Q: The target is a DNA-(apurinic or apyrimidinic site) lyase from Erysipelothrix.

Target sequence: MVVTKHPEQFFESKRLGYEPWDEKLTSEYLKKKYSTIGRPIKLVLLDQAIFVGVGNIYADEILHDIRVHPLTPAKMISTIKLSRLILSARRILENAIQAGGTTIRSYTSGLNVHGRFQIQLAAYGQGGKPCPRCGTTMDRIVIGGRSSVFCPKCQKVKR

Starting minibinder: DDDEEFSPEEIRRLMRRVLIKLAEVMIEKGINVDMAELAKKVKKMSRKAKRRVRKRLIRLYEEVIDSFDDLSRREKRLLKRIARREIRRTFR

Predicted structure:
């Protein structure tokens, strides 16, 4: 039997930030936390210390959706774009939950889980193909050892 | 020997984290399937084939659950127990 020395830590992660749907996760909160971070936004999202739930696939999808280049320094992202980031993450992760929720319906109450949603990918794995928004051929680069796909027209680095 | 029960809300929160990661892992493995359609197809399979499908899905869930560095062994055992039960129920 595993004994938990600190039961309250059982439900609280010291290394994880807020979930996308948490009321405490606001664009103001993200702006404050990101204001001193010069690292690429994609690496910051993958770190999950401030904002949780976003893996490599979802990072590419979110950044394409909000038109932010994955190399954009986190501190350079406007509060308006951070609001859009939160909303995009909520939508994309909720779709992922619905896609897999058929297998554990008892724990997805309140969701209309009927399993007809497959995850549709706009960016991930789509390097060399037309951007679904503008038709520009999508680029692929490696960031932190991970493939990153983006549209060079829609997702420009400011400066 | 304290019995630390998980509230239904915390279990739901943990399982949502599992589902989010599961979808990503499946896509990375080239598996992007409609689970409701899979469940319908499984109903028509032989008993042996049904067991193979359930075992594969259980293995994927266990791999995902084990990948969380911030979950205790107790949390992981609970989540695996839940996943096994629900998969056997859904894909019977």
């Amino acid at each position: 039997m595993v004994v938990t020395k600190h039961p309250e830590q059982f439900f609280e992660s010291k290394r994880l930030g807020y979930e996308p749907w948490d009321e405490k996760l606001t664009s103001e909160y993200l702006k404050k936390k990101y204001s001193t971070i010069g690292r690429p936004i994609k690496l910051v999202l993958l770190d999950q210390a401030i904002f949780v739930g976003v893996g490599n696939i979802y990072a590419d999808e979110i950044l394409h959706d909000i038109r932010v280049h994955p190399l954009t320094p986190a501190k350079m992202i406007s509060t308006i774009k951070l609001s859009r980031l939160i909303l995009s993450a909520r939508r994309i992760l909720e779709n992922a939950i619905q896609a897999g929720g058929t297998t554990i319906r008892s724990y997805t109450s309140g969701l209309n889980v009927h399993g007809r949603f497959q995850i549709q990918l706009a960016a991930y794995g789509q390097g060399g193909k037309p951007c679904p928004r503008c038709g520009t051929t999508m680029d692929r680069i490696v960031i932190g050892g991970r493939s990153s796909v983006f549209c060079p027209k829609c997702q420009k680095v400011k400066r | 020997d304290d019995d630390e029960e998980f509230s239904p809300e915390e279990i739901r929160r943990l399982m949502r984290r599992v589902l989010i990661k599961l979808a990503e892992v499946m896509i990375e493995k080239g598996i992007n399937v409609d689970m409701a359609e899979l469940a319908k197809k499984v109903k028509k399979m032989s008993r042996k084939a049904k067991r193979r499908v359930r075992k594969r899905l259980i293995r994927l869930y266990e791999e995902v659950i084990d990948s969380f560095d911030d979950l205790s062994r107790r949390e992981k055992r609970l989540l695996k127990r839940i996943a096994r039960r629900e998969i056997r129920r859904t894909f019977r």

A: All structures and binding effects here come from a model's predictions, not from measurement.

Q: Round 1 is E4→A/E24→L. The binder's E4 makes no lasting contact, while E24, in helix 1, hydrogen-bonds with the target's N56, I57 and Y58. What happens?

A: Binding is predicted to be far weaker, and no reliable complex emerges. Leucine cannot replace the carboxylate's hydrogen bonds to the target backbone, which is the likelier cause.

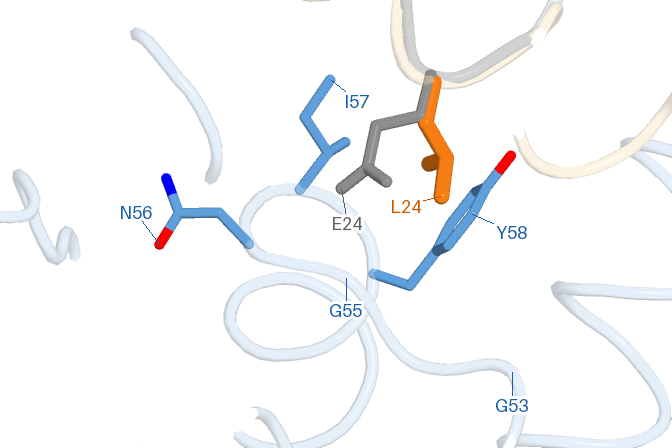
E24→L overlaid on the parent's pose near target N56, I57 and Y58, with the old side chain gray, the new orange and target residues blue. These views use one predicted model apiece and draw its polar contacts as dashes; the text goes by what most predictions agree on, which may be fewer bonds.

Q: What about R13→Q/E86→R? R13 forms a salt bridge with target E19, and E86, in helix 4, hydrogen-bonds to target S106.

A: The pair is predicted to impair binding. The binder moves, Q13 meets target F11 and E19 without a charge to offer, and R86 finds no partner. Either loss could matter.

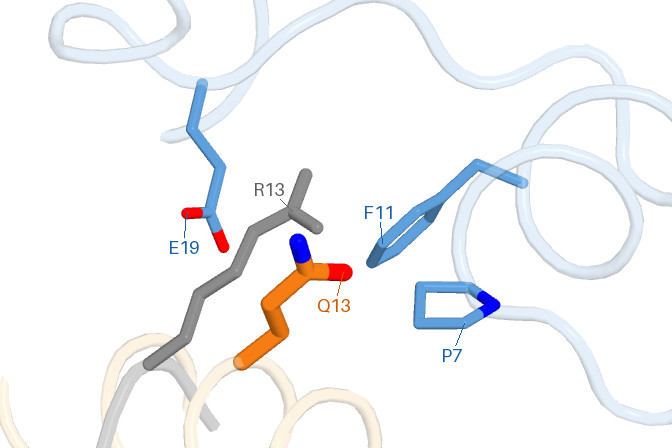
R13→Q beside target F11 and E19.

Q: Next is D3→E/V33→E, both in loops. D3 has no regular partner, and V33 grazes target Q118.

A: The predicted effect is positive, making this the parent. The binder resettles, but E3 stays free and E33 only brushes target A99 and Q118, so the contacts don't explain the gain.

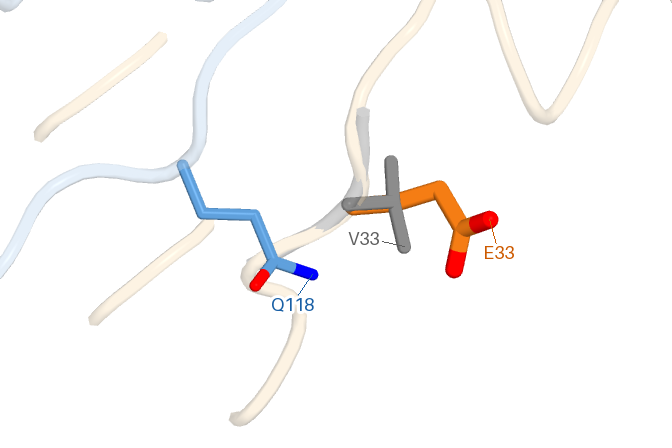
V33→E beside target Q118.

Q: Round 4 tries P8→R/R12→E/I27→L in helix 1. P8 is unengaged, R12 skims target Y107, and I27 rests against target I57, I119, L121 and Y124.

A: This is predicted to bind more tightly, and all three carry forward. R8 hydrogen-bonds to the target's S106 backbone and joins E12 against Y107. L27 keeps its aliphatic neighbors but leaves Y124. A firmer hold around target Y107 may help, though no mutation is isolated.

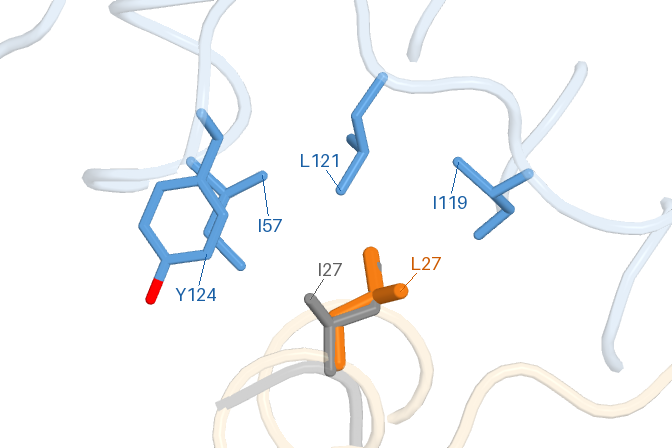
I27→L among target I57, I119, L121 and Y124.

Q: And R8→L/E86→L? Both old side chains hydrogen-bond to target S106.

A: That is computed to be unfavorable. The binder shifts, with L8 meeting target T108 and L86 meeting T102 and Y107. These nonpolar contacts apparently cannot make up for the lost hydrogen bonds.

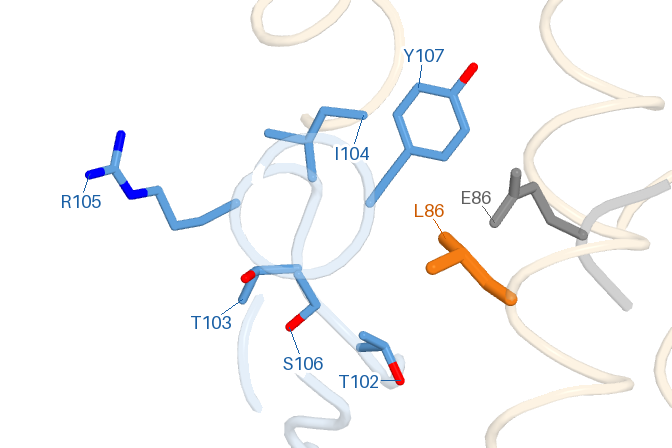
E86→L along target residues T102 to Y107.

Q: Round 6 brings E28→Y/R89→H. E28 lies against target I57, and R89 just reaches target S106.

A: The variant is predicted to bind more weakly. Y28 keeps target I57 and adds Y124, while H89 loses its slight contact. These changes offer no clear explanation.

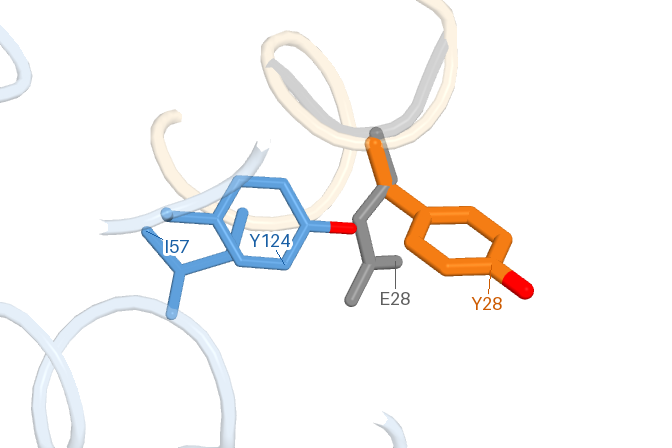
E28→Y near target I57 and Y124.

Q: How does M15→V/R89→Y/F91→R fare? M15 contacts target I104, R89 brushes S106, and F91 leans on T103.

A: The predicted effect is negative. None of the new residues holds the target, and the repositioned binder loses R8's contacts too. Valine may be too short, and arginine a poor substitute for an aromatic ring.

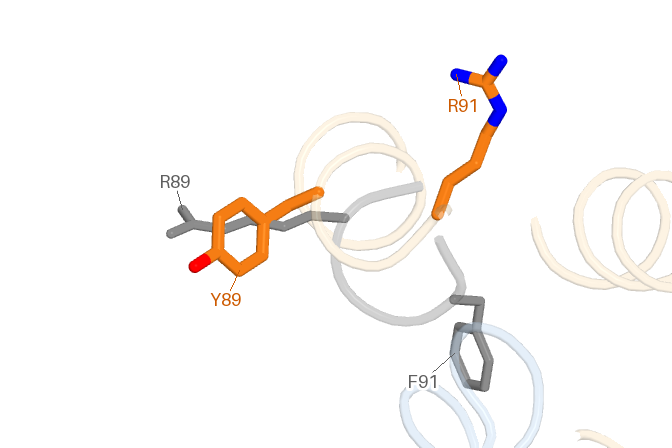
F91→R and R89→Y, with the old binder overlaid on the new pose and no target residue close enough to draw.

Q: Round 8 combines E24→L/E28→Y/D69→G. E24 bonds to the target's N56 and I57 backbone, E28 touches I57, and D69 sits in a free loop.

A: It is predicted to impair binding severely, leaving no trustworthy placement. E24→L is shared with round 1, suggesting that the glutamate is an anchor, although it is never changed alone.

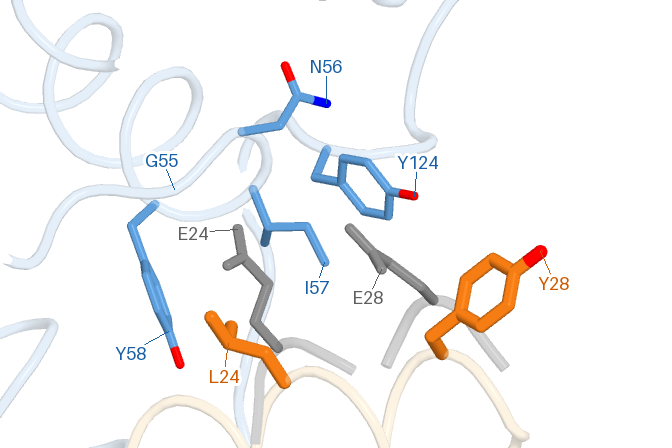
E24→L and E28→Y overlaid on the parent's pose near target N56, I57, Y58 and Y124.

Q: What of R16→V/L27→F/Y61→H? R16 lies along target I97, L27 meets I57, I119 and L121, and Y61, in helix 3, hydrogen-bonds to T103.

A: This is computed to be highly unfavorable, and the model cannot place the binder with confidence. Valine lacks arginine's reach, phenylalanine may crowd its site, and histidine may fall short of target T103. Their effects cannot be separated.

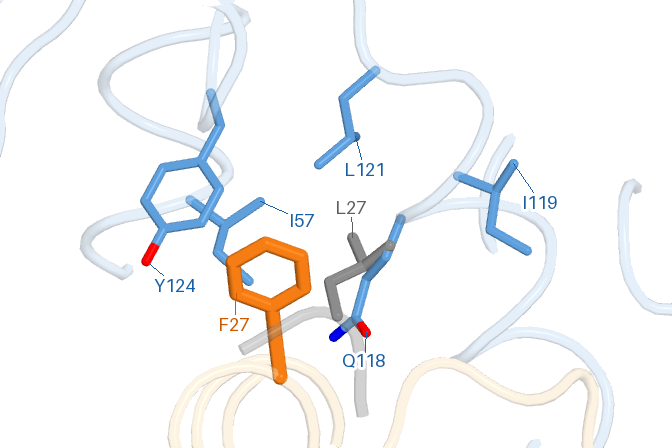
L27→F among target I57, I119, L121 and Y124.

Q: Round 10 is A23→V alone. This helix 1 alanine faces target A96.

A: Valine is predicted to improve binding and joins the parent. It still contacts target A96, and its extra methyl groups probably fill the space beside that small residue better. Farther away, binder E86 gains a hydrogen bond to the target's R105 backbone.

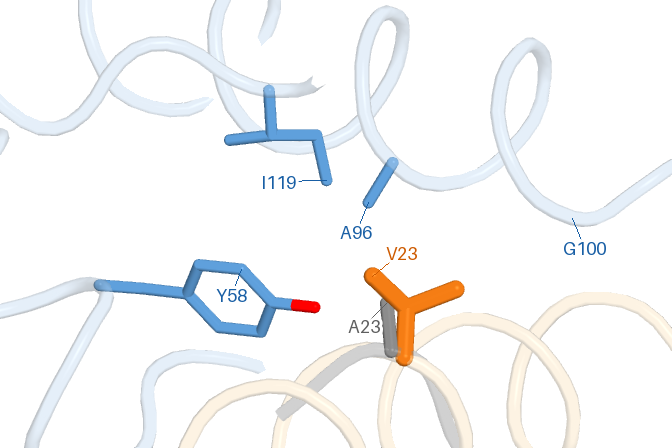
A23→V near target A96 and G100.

Q: Then D34→T/E37→G? D34, in the loop before helix 2, touches target R116, while E37 has no consistent partner.

A: The pair is computed to be favorable and is kept. T34 nestles against target A99 and R116 through Q118, hydrogen-bonding to the backbone of R116 and F117. G37 only grazes F117. As the binder shifts, its N32 pairs backbones with target I119 and its R16 forms a salt bridge with target E94, while R8 lets go. The loop's closer fit plausibly outweighs that loss, but either mutation could enable it.

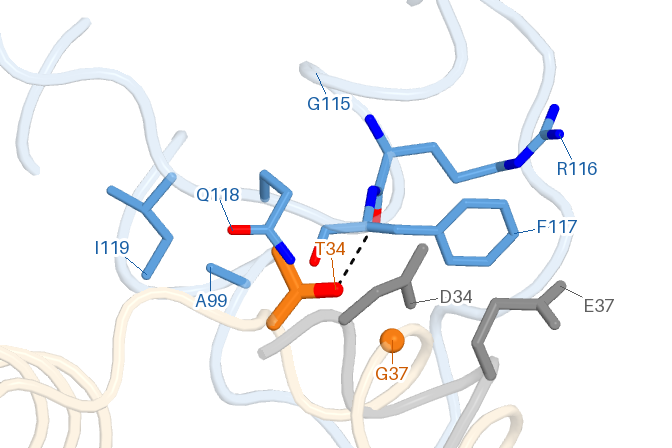
D34→T and E37→G near target A99 and G115 through I119.

Q: Round 12 tries R16→D/L19→I/G37→L. R16 contacts target W21, I97 and E94, L19 covers I97, G100 and G101, and G37 skims F117.

A: Much weaker binding is predicted, with no dependable complex. Aspartate would face the like charge of target E94, and both replacements tried at 16 give up arginine's length and positive charge. The altered shapes at 19 and 37 could also contribute.

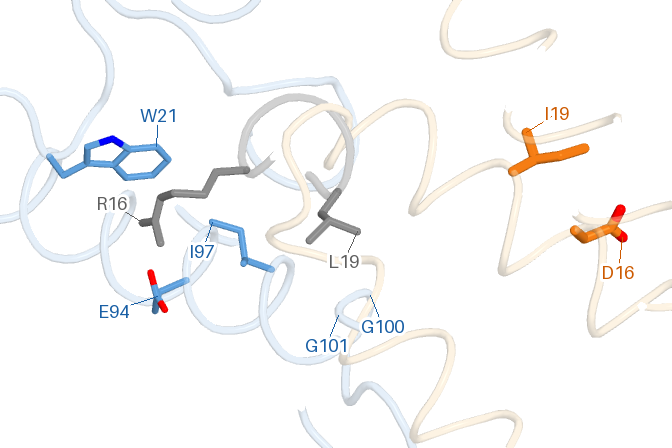
R16→D and L19→I overlaid on the parent's pose near target W21, E94, I97 and G100.

Q: What about N32→L/T34→R? N32 pairs backbones with target I119, and T34 bonds to R116 and F117.

A: These are predicted to impair binding. The binder moves, L32 merely rests against target I119, and R34 disengages. Losing the loop's hydrogen bonds is a likely reason.

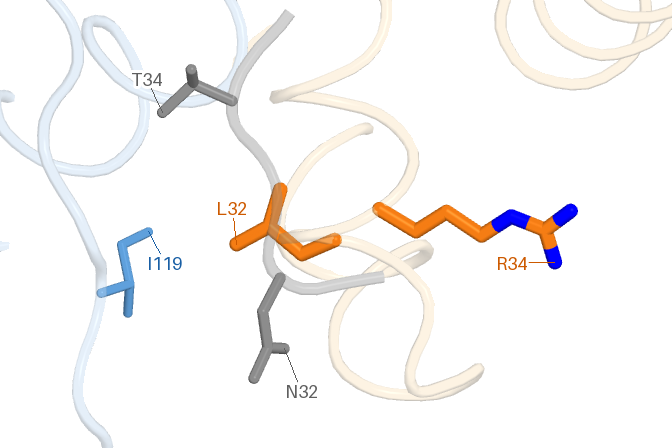
T34→R and N32→L near target I119, with the old binder overlaid on the new pose.

Q: Round 14 is N32→R/E33→N. N32 has that bond to target I119, and E33 lightly touches F117 through I119.

A: The predicted effect is strongly negative, and no convincing arrangement is found. Asparagine may support the loop shape needed for backbone pairing, which would fit round 13, but neither round isolates it.

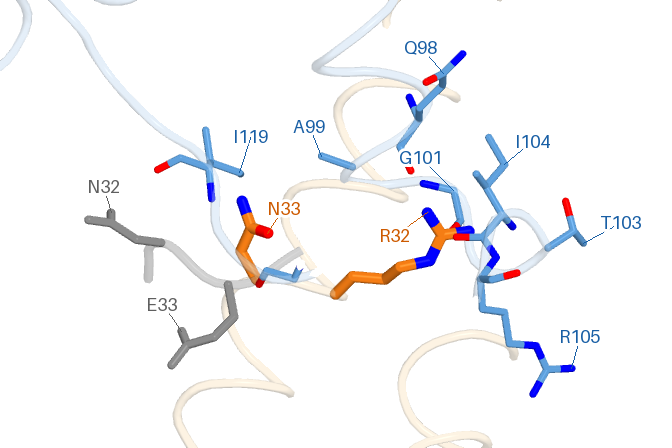
E33→N and N32→R overlaid on the parent's pose near target A99, F117 and I119.

Q: And L27→W by itself? The leucine sits among target I57, I119 and L121.

A: Tryptophan is computed to be unfavorable. It keeps those neighbors and adds target Y58, but binder E24 loses its hydrogen bond to Y58. The bulky ring probably disturbs the surrounding fit, consistent with the phenylalanine variant.

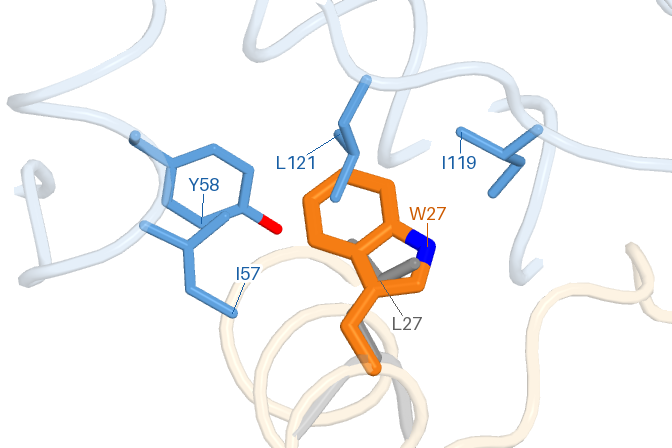
L27→W among target I57, Y58, I119 and L121.

Q: Round 16 tries T34→N/K40→Q. T34 fits between target A99 and the R116 to Q118 stretch, and K40, in helix 2, lies against F117.

A: It is predicted to bind more weakly. In a shifted complex, N34 hydrogen-bonds to the target's G115 and F117 backbone but leaves A99 and Q118, while Q40 detaches. Threonine's compact, branched shape may suit this site best, though losing K40 could also matter.

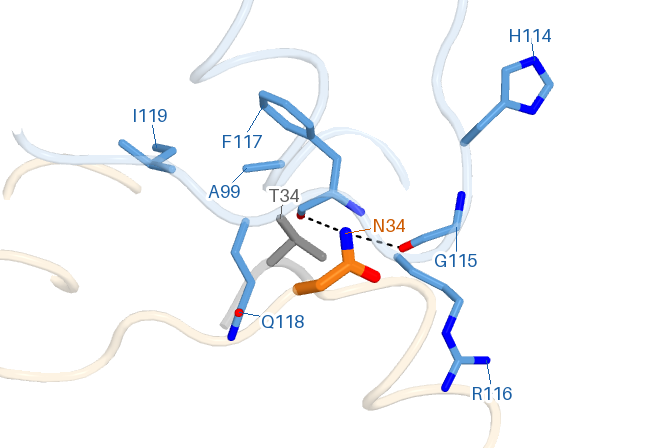
T34→N near target A99 and G115 through Q118.

Q: Which design comes out best?

A: The round 11 design, carrying D3→E/P8→R/R12→E/A23→V/I27→L/V33→E/D34→T/E37→G. It is predicted to bind far more tightly than the start, with a confidently modelled interface.

Final sequence: DDEEEFSREEIERLMRRVLIKLVEVMLEKGINETMAGLAKKVKKMSRKAKRRVRKRLIRLYEEVIDSFDDLSRREKRLLKRIARREIRRTFR

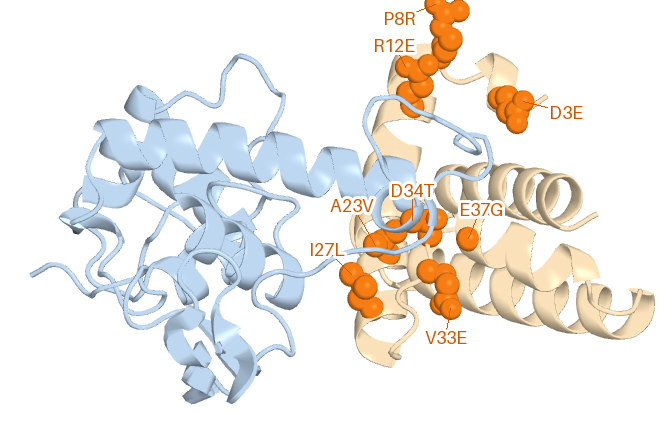
The final complex, with the target pale blue, the binder pale orange and side chains that differ from the start as orange spheres.

Q: What does this target want from a binder?

A: The predictions favor a helix 1 with moderately sized aliphatic residues: L19 and I20 by target I97, V23 against A96, and L27 among I57, I119 and L121. Around them, binder E24 bonds to the target's N56 and I57 backbone, while R13 and R16 pair with target E19 and E94.

They also favor a loop that hydrogen-bonds to the target's backbone from R116 to I119, with asparagine at binder position 32 and a small, polar threonine at 34. In helix 4, binder E86 and T90 add hydrogen bonds to target T102.

They disfavor bulky rings at binder position 27, leucine at 24, short side chains at 16, arginine at 34, and leucine or arginine at 32 or 86. Only the lessons at 23 and 27 rest on single mutations; the others are inferred from combinations and modelled contacts.